Mutating a nanobody against an EFTu/EF1A C-terminal domain protein

The target was a translation elongation factor EFTu/EF1A C-terminal domain-containing protein from Xanthomonadaceae.

Target sequence: MNPDVAIEVRFKTPDEGGRTKSIKAQTYSCPMLIDEEGYDCRLLLKGDEILLGERYVIDVKFMNADLVLPKLFVDKAISLWEGKIIATGRILRIYS

Starting nanobody, numbered sequentially along the chain: QVQLQESGGGLVQPGGSLRLSCAASGSISSILAMGWYRQPPGKQREWVATIFRDGSTFYADSVKGRFAISRDNAKNTVYLQMNDLKPEDTAVYYCNADDLSGVSWGQGTQVTVSS

The predicted pose of the binder on its target:
């Protein structure tokens, strides 16, 4: 699987308004907030547990990469959405 | 490392307006997003609005069309313009700043909308 970008990201704790449970999965799907719109993406977690409050570098695949990639640049601030903002981070790397 | 100082809270009648300010200082270049949360009496803190480093904004449904978040980069200050205030907007409003190290919070400013 060829990711589109890597993000450096921190999931918010419950006290910060984030999720109540960590994520342990091969992949995790959610919208990424870019320019006030949500774009469906898949986080490639490879079975690792993502703890709330900790920093991670995560590879990401977009469902509609052709629509999203022109809007992205390294260091662009982004968020992940689950009916609320659950994580904040930045584009670390764009694979081409 | 990031210090936040809120101001602008107060008592206002229903239908009125109020502007909150949040001045940021310290290690502000690392900030990815700033925003506002509020805690109504006897309830949990809830998200209100966020402004990202690139200037894009996002709002909770309950405040869309009535509240506007903005930023003055020269003053490192984020504002929350609150219009058409309702009694249910009564809360302590907290500014926050989000980076990869964690979230910094202000001390809060009370907004009271009384009929």
């Amino acid at each position: 699987m060829n990711p589109d970008v890597a993000i450096e990201v921190r999931f918010k704790t419950p006290d910060e308004g984030g999720r109540t449970k960590s994520i342990k999965a091969q992949t995790y799907s959610c919208p990424m907030l870019i320019d006030e719109e949500g774009y469906d993406c898949r986080l490639l977690l490879k079975g690792d547990e993502i703890l709330l409050g900790e920093r991670y570098v995560i590879d990401v695949k977009f469902m509609n990469a052709d629509l999203v990639l022109p809007k992205l640049f390294v260091d662009k601030a982004i968020s992940l959405w689950e009916g609320k903002i659950i994580a904040t981070g930045r584009i670390l790397r764009i694979y081409s | 490392q990031v210090q936040l100082q809120e101001s602008g809270g107060g008592l206002v009648q229903p239908g009125g307006s109020l502007r909150l300010s949040c001045a940021a200082s310290g290690s502000i270049s690392s900030i990815l997003a700033m925003g506002w949360y509020r805690q109504p009496p006897g309830k949990q803190r809830e998200w209100v609005a966020t402004i990202f480093r690139d200037g894009s904004t996002f709002y909770a449904d309950s405040v869309k069309g009535r509240f506007a978040i903005s930023r003055d980069n020269a003053k490192n200050t984020v504002y929350l313009q609150m219009n058409d205030l309702k009694p249910e907007d009564t809360a302590v409003y907290y500014c926050n700043a989000d980076d990869l190290s964690g979230v910094s919070w202000g001390q809060g400013t009370q907004v009271t909308v009384s009929s």

All structures and effects on binding described here were computational predictions, not measurements.

1. L32S was predicted to destabilize the complex severely. In the starting design, Leu32 of CDR1 lay against the target's Ala77, Thr88 and Gly89. With serine, no reliable binding pose emerged. A short, polar side chain probably could not cover this patch as leucine did. The starting design remained the template.

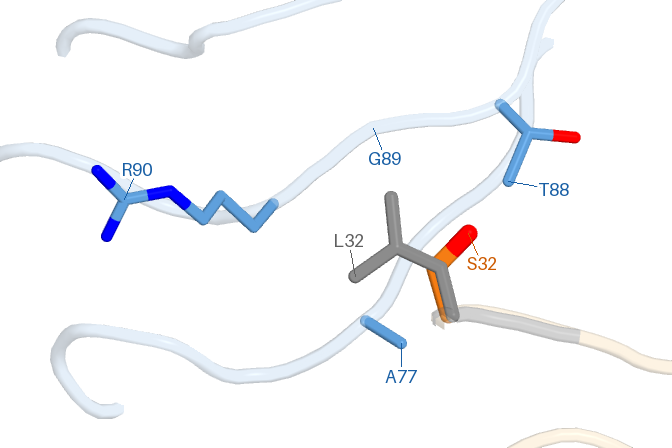
L32S overlaid on the starting pose near target Ala77, Thr88, Gly89 and Arg90, with the old side chain gray, the new one orange and target residues blue. Each close-up shows one of several predicted models, with close polar atoms joined by dashes; a bond that most other predictions lack is treated as absent in the text.

2. S101T, in CDR3, gave a predicted loss and was dropped. Ser101 had only grazed the target's Arg10 and Arg55, and threonine grazed Arg10 alone. Farther away, the nanobody's Phe58 lost contact with target Trp81. These small shifts offered no clear explanation.

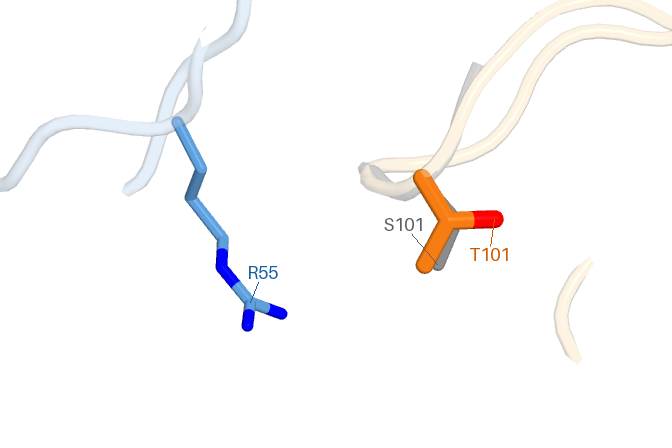
S101T beside target Arg55.

3. S56G, in CDR2, was predicted to be helpful, and the mutant became the template. Serine had rested on the target's Asp35, whereas glycine only brushed Asp35 and Glu36. The nanobody's Asp54 was no longer close to the like-charged Asp35, and it gained a hydrogen bond to the backbone of target Ala77. Glycine may have let the loop settle with less repulsion.

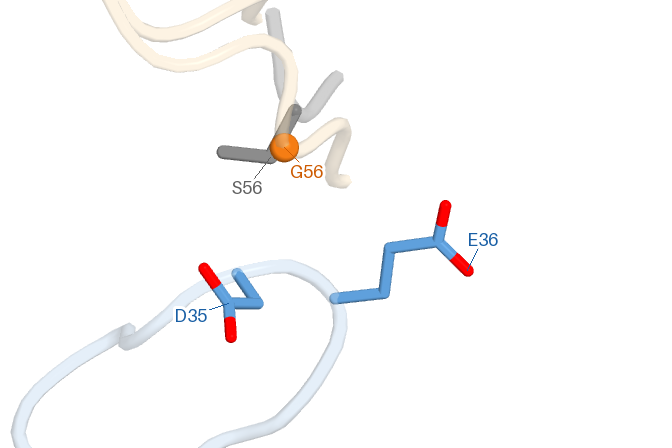
S56G with target Asp35 and Glu36.

4. Pairing T50I with G56F in CDR2 produced a predicted loss, so neither was kept. Isoleucine contacted the target's Ile85 as threonine had, and phenylalanine pressed against its Asp35 and Glu36. However, the nanobody's Asp54 was again near Asp35 and lost its bond to Ala77. Undoing that arrangement plausibly hurt, although the two mutations were not separated.

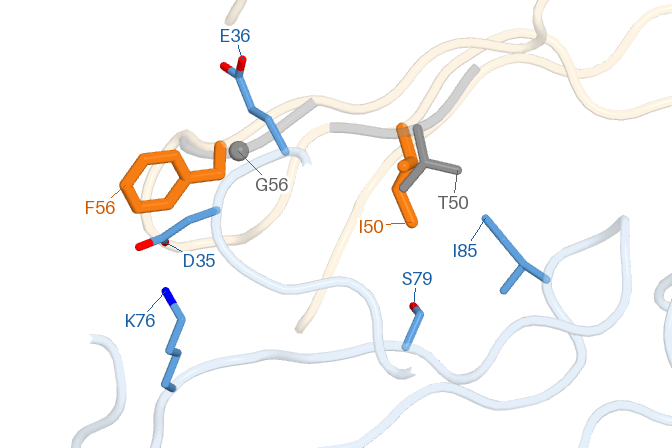
T50I and G56F among target Asp35, Glu36, Lys76, Ser79 and Ile85.

5. L32S, now made on the Gly56 template, brought a large predicted loss and was discarded. Leucine's contacts with target Ala77, Thr88 and Gly89 again gave way to a model with no dependable pose. The same result in two backgrounds suggested that Leu32 was an anchor.

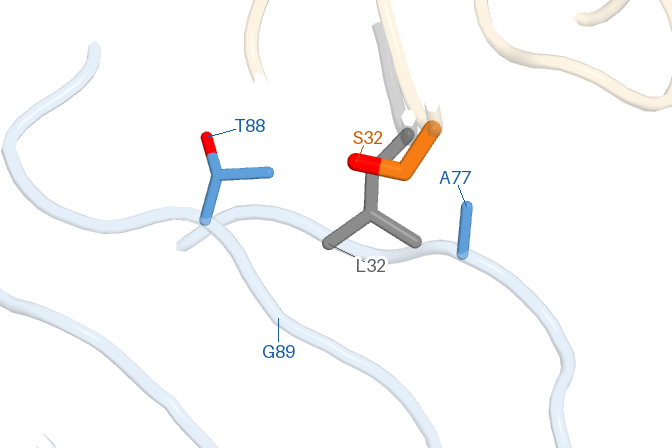
L32S overlaid on the template's pose, with target Ala77, Thr88 and Gly89.

6. F52Q in CDR2, together with G102R in CDR3, was predicted to stabilize the complex, and both were carried forward. Phe52 had covered the target's Leu33, Ala77, Ile78 and Ser79. Glutamine instead hydrogen-bonded to Ser79 and the Leu33 backbone, engaging polar groups that a phenyl ring cannot. Arg102, like the glycine before it, hardly reached target Arg10 and Glu16. Elsewhere, the nanobody's Ser101 gained a backbone hydrogen bond to Arg10, Phe58 met target Asp35, and Trp47 left target Trp81. Gln52 showed the clearer change in contacts, but the gain belonged to the pair.

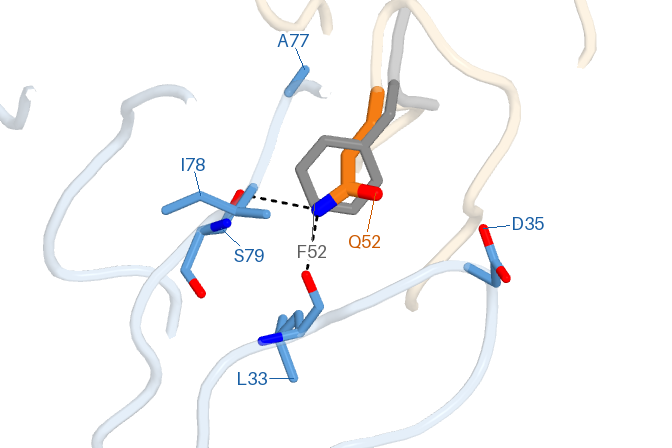
F52Q with target Leu33, Asp35, Ala77, Ile78 and Ser79.

7. L100I, in CDR3, was predicted to be harmful, and the template kept leucine. Both side chains lay against the target's Glu8, Val9 and Arg55, but only Leu100 also hydrogen-bonded to the Arg55 backbone. Isoleucine branches closer to the main chain, which may have pushed the loop out of position for that bond.

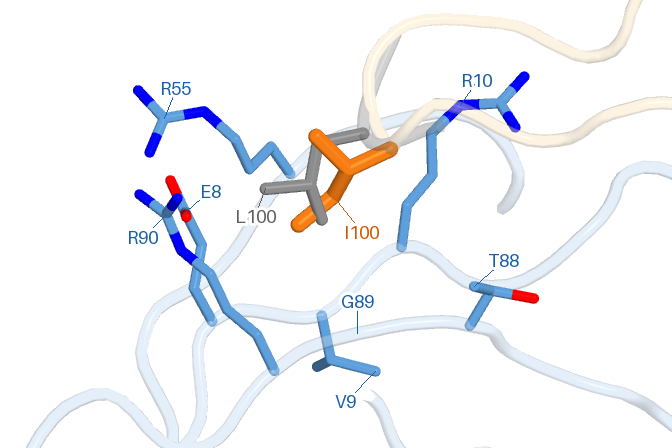
L100I among target Glu8, Val9, Arg10, Arg55, Thr88, Gly89 and Arg90.

8. The CDR3 double mutant S101R and V103F showed a predicted loss and was set aside. Ser101 had hydrogen-bonded to the target's Arg55 and, through the backbone, to Arg10. Arginine made neither bond and brought positive charge toward two target arginines, a likely poor match. Phe103 added target Lys12 to valine's contact with Glu16, and the nanobody's Asp98 gained a salt bridge to Arg10, but these were evidently not enough.

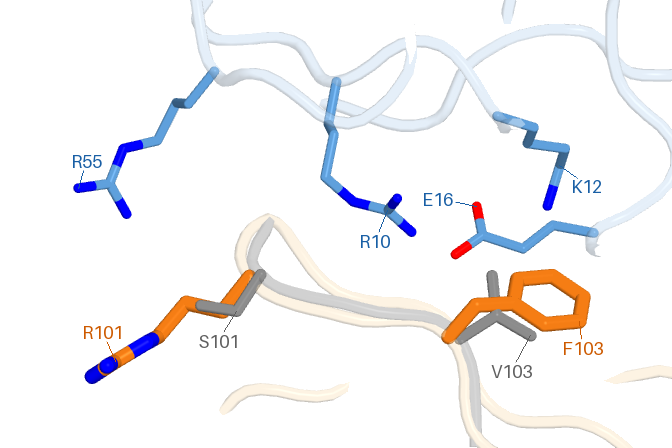
S101R and V103F near target Arg10, Lys12, Glu16 and Arg55.

9. T50W and T57H, both in CDR2, gave a predicted gain and entered the template. Tryptophan kept threonine's contact with the target's Ile85 and added a hydrogen bond to Ser79, a combination suited to a large ring with an NH donor. Thr57 had by then only skimmed target Asp35 and Glu36, whereas His57 made hydrogen bonds to Glu36, including a backbone one. The nanobody's Gln52 also gained packing against target Leu33 and Ile78 and a bond to the Ser79 backbone. Either mutation, or both, could have been responsible.

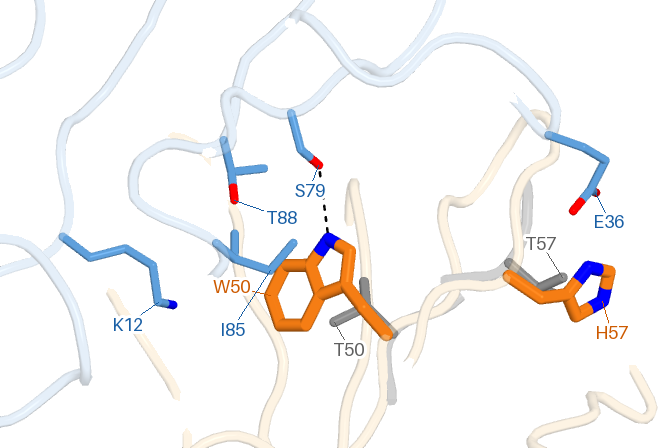
T50W and T57H with target Lys12, Glu36, Ser79, Ile85 and Thr88.

10. G55D with F58L, in CDR2, was predicted to be very harmful and went no further. Phe58 had spanned the target's Leu33, Glu36 and Glu37, while the smaller leucine contacted Trp81 instead. Asp55 made little contact but placed a negative charge near target Asp35 and Glu36. The nanobody's Gly56 and His57 both lost their backbone hydrogen bonds to Glu36, suggesting that this stretch of the loop had been dislodged.

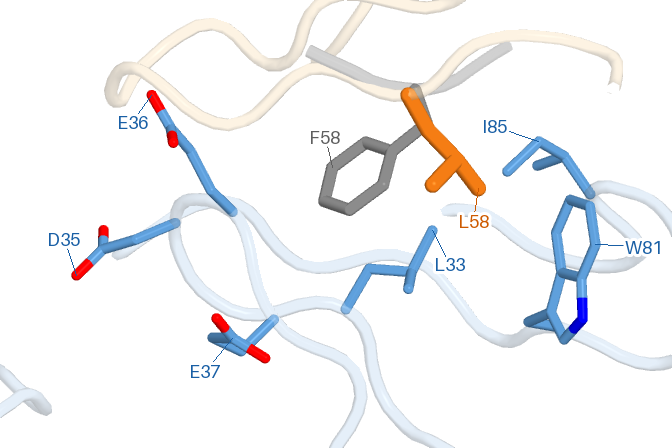
F58L among target Leu33, Asp35, Glu36, Glu37, Trp81 and Ile85.

11. A predicted loss followed G55Q and V103I, leaving the template unchanged. Gln55 stayed at the edge of the target's Asp35 and Glu36, and Ile103 rested on its Glu16 just as valine had. The nanobody's Leu100 gained contact with target Arg10 but lost its hydrogen bond to the Arg55 backbone. The contacts did not reveal which mutation mattered.

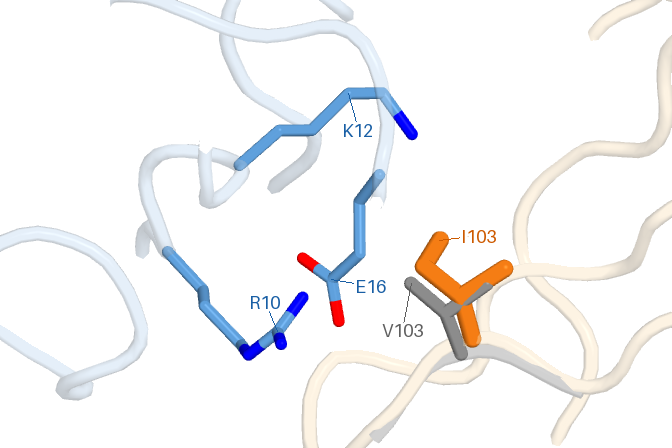
V103I with target Arg10, Lys12 and Glu16.

12. Reverting two positions with W50T and G56S was predicted to destabilize the complex strongly, so Trp50 and Gly56 stayed. Threonine still reached the target's Ile85 but lacked the bond to Ser79, and Ser56 lacked glycine's backbone bond to Glu36. The nanobody's Gln52 came away from target Leu33, while Asp54 returned to the vicinity of target Asp35, despite gaining a salt bridge to Lys76. The CDR2 contacts appeared to depend on one another.

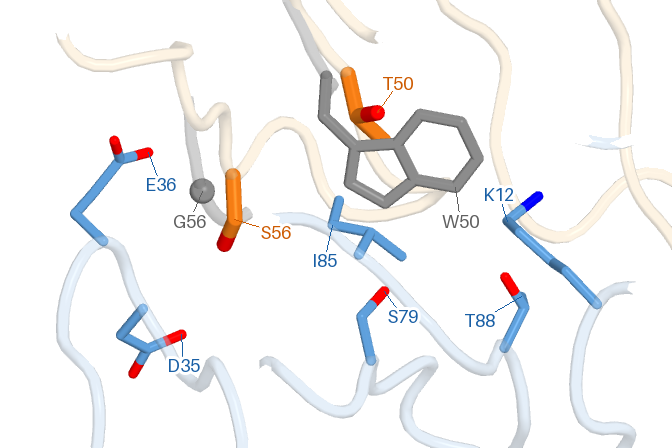
W50T and G56S near target Lys12, Asp35, Glu36, Ser79, Ile85 and Thr88.

13. L32P in CDR1 plus D99R in CDR3 caused a large predicted loss and was rejected. The mutant could not be placed reliably on the target. Asp99 had only brushed target Arg10, whereas Leu32 had covered Ala77, Thr88 and Gly89. Given the serine results, losing leucine was the likelier cause, though a new positive charge near Arg10 may have contributed.

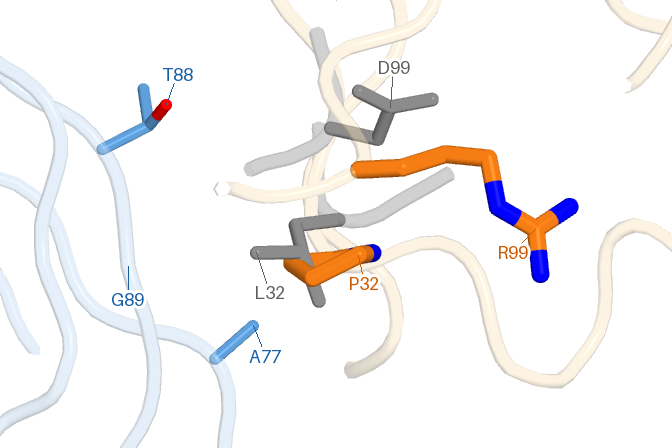
The L32P and D99R mutant near target Ala77, Thr88 and Gly89.

14. R53L and G56R, in CDR2, were predicted to be severely harmful, and neither was retained. Arg53 had formed a salt bridge and a hydrogen bond with the target's Asp75 and leaned on Ala77, while Gly56 had bonded to Glu36. No trustworthy pose remained. Leucine cannot form that salt bridge, and arginine may have crowded the loop, but both explanations were only inferences.

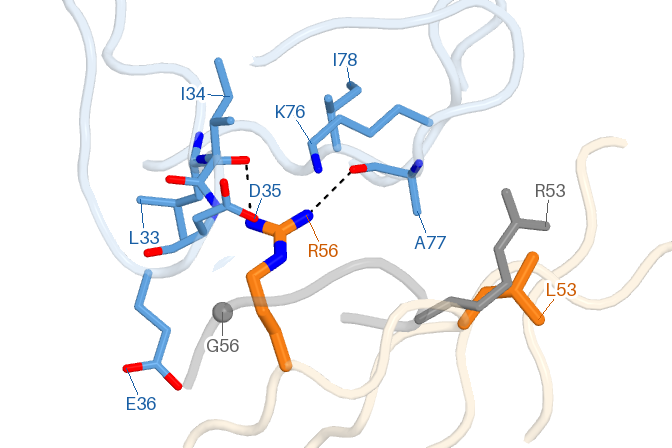
R53L and G56R with target Leu33, Ile34, Asp35, Glu36, Lys76, Ala77 and Ile78.

15. G56D combined with D98E in CDR3 was predicted to be harmless, but offered no advantage over the template and was not adopted. Glu98 preserved aspartate's salt bridge to the target's Lys12 and hydrogen bond to Thr88. Asp56 gave up glycine's bond to target Glu36 and sat near the like-charged Asp35, yet it bonded to the Asp35 backbone and formed a salt bridge with Lys76. These effects may have cancelled, so glycine was not the only workable residue here.

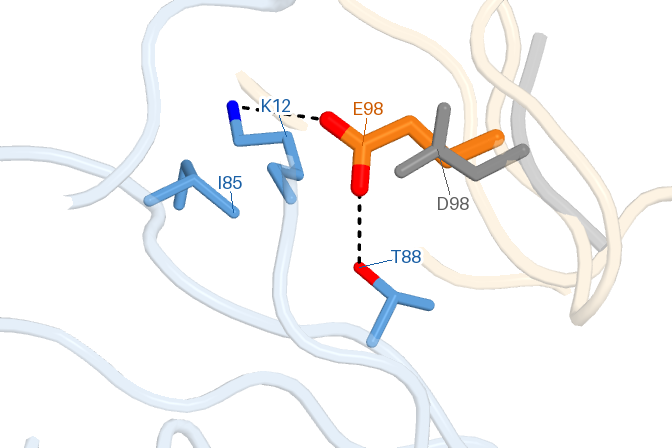
D98E with target Lys12, Ile85 and Thr88.

16. R53K with G55D was predicted to destabilize the complex and was not kept. Lysine retained the positive charge and the contact with target Ala77, but lost both interactions with Asp75, perhaps because it lacks arginine's reach and multiple donors. Asp55 again hovered near target Asp35 and Glu36. Two other bonds also disappeared, from the nanobody's Gly56 to Glu36 and from Leu100 to the target's Arg55 backbone.

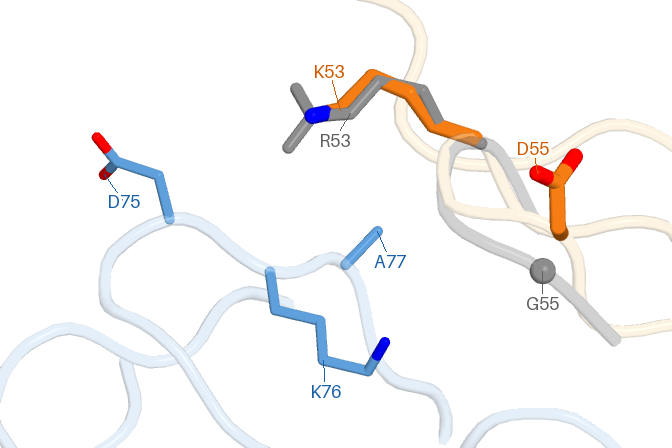
R53K and G55D near target Asp75, Lys76 and Ala77.

17. G55N and S101N together were predicted to be neutral, and the template stood. Asn55 rested on the target's Asp35, which glycine had barely reached. Asn101 exchanged serine's hydrogen bond to target Arg55 for a backbone bond to Arg10, and the nanobody's Leu100 lost its bond to the Arg55 backbone. Gains and losses seemed to balance, so that last bond was apparently not essential.

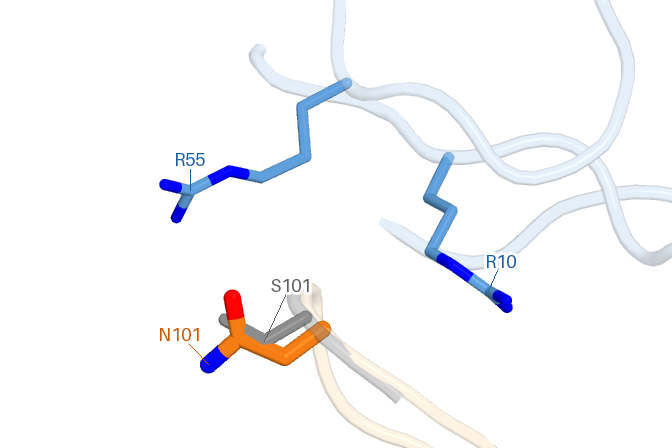
S101N with target Arg10 and Arg55.

The best design overall was mutant 9, which carried T50W, F52Q, S56G, T57H and G102R. It showed a large predicted gain over the start and a confidently modelled interface.

Final sequence: QVQLQESGGGLVQPGGSLRLSCAASGSISSILAMGWYRQPPGKQREWVAWIQRDGGHFYADSVKGRFAISRDNAKNTVYLQMNDLKPEDTAVYYCNADDLSRVSWGQGTQVTVSS

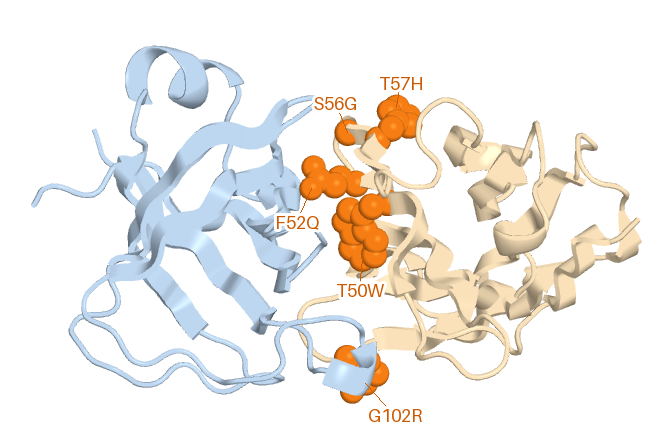
The whole final complex, with the target pale blue, the nanobody pale orange and side chains that differ from the start as orange spheres.

For this target, the predictions favored leucine at nanobody position 32, covering the target's Ala77, Thr88 and Gly89. In CDR2 they favored hydrogen bonding combined with packing: Trp50 and Gln52 around target Ser79, Arg53 paired with Asp75, and Gly56, His57 and an aromatic Phe58 along Glu36. In CDR3 they favored an acidic residue at 98 facing target Lys12 and Thr88, leucine at 100 against Glu8, Val9 and Arg55, and serine at 101, with asparagine tolerated in one pairing. Most of these preferences came from double mutants and were less certain than those at 32, 56 and 100.

The predictions argued against replacing Leu32 with serine or proline, and against branching near the backbone at 100 or 101. On the evidence of paired mutations, they also disfavored replacing Arg53 or Phe58, aspartate at 55 beside the target's acidic Asp35 and Glu36, bulky residues at 56, and arginine at 101 facing the target's Arg10 and Arg55.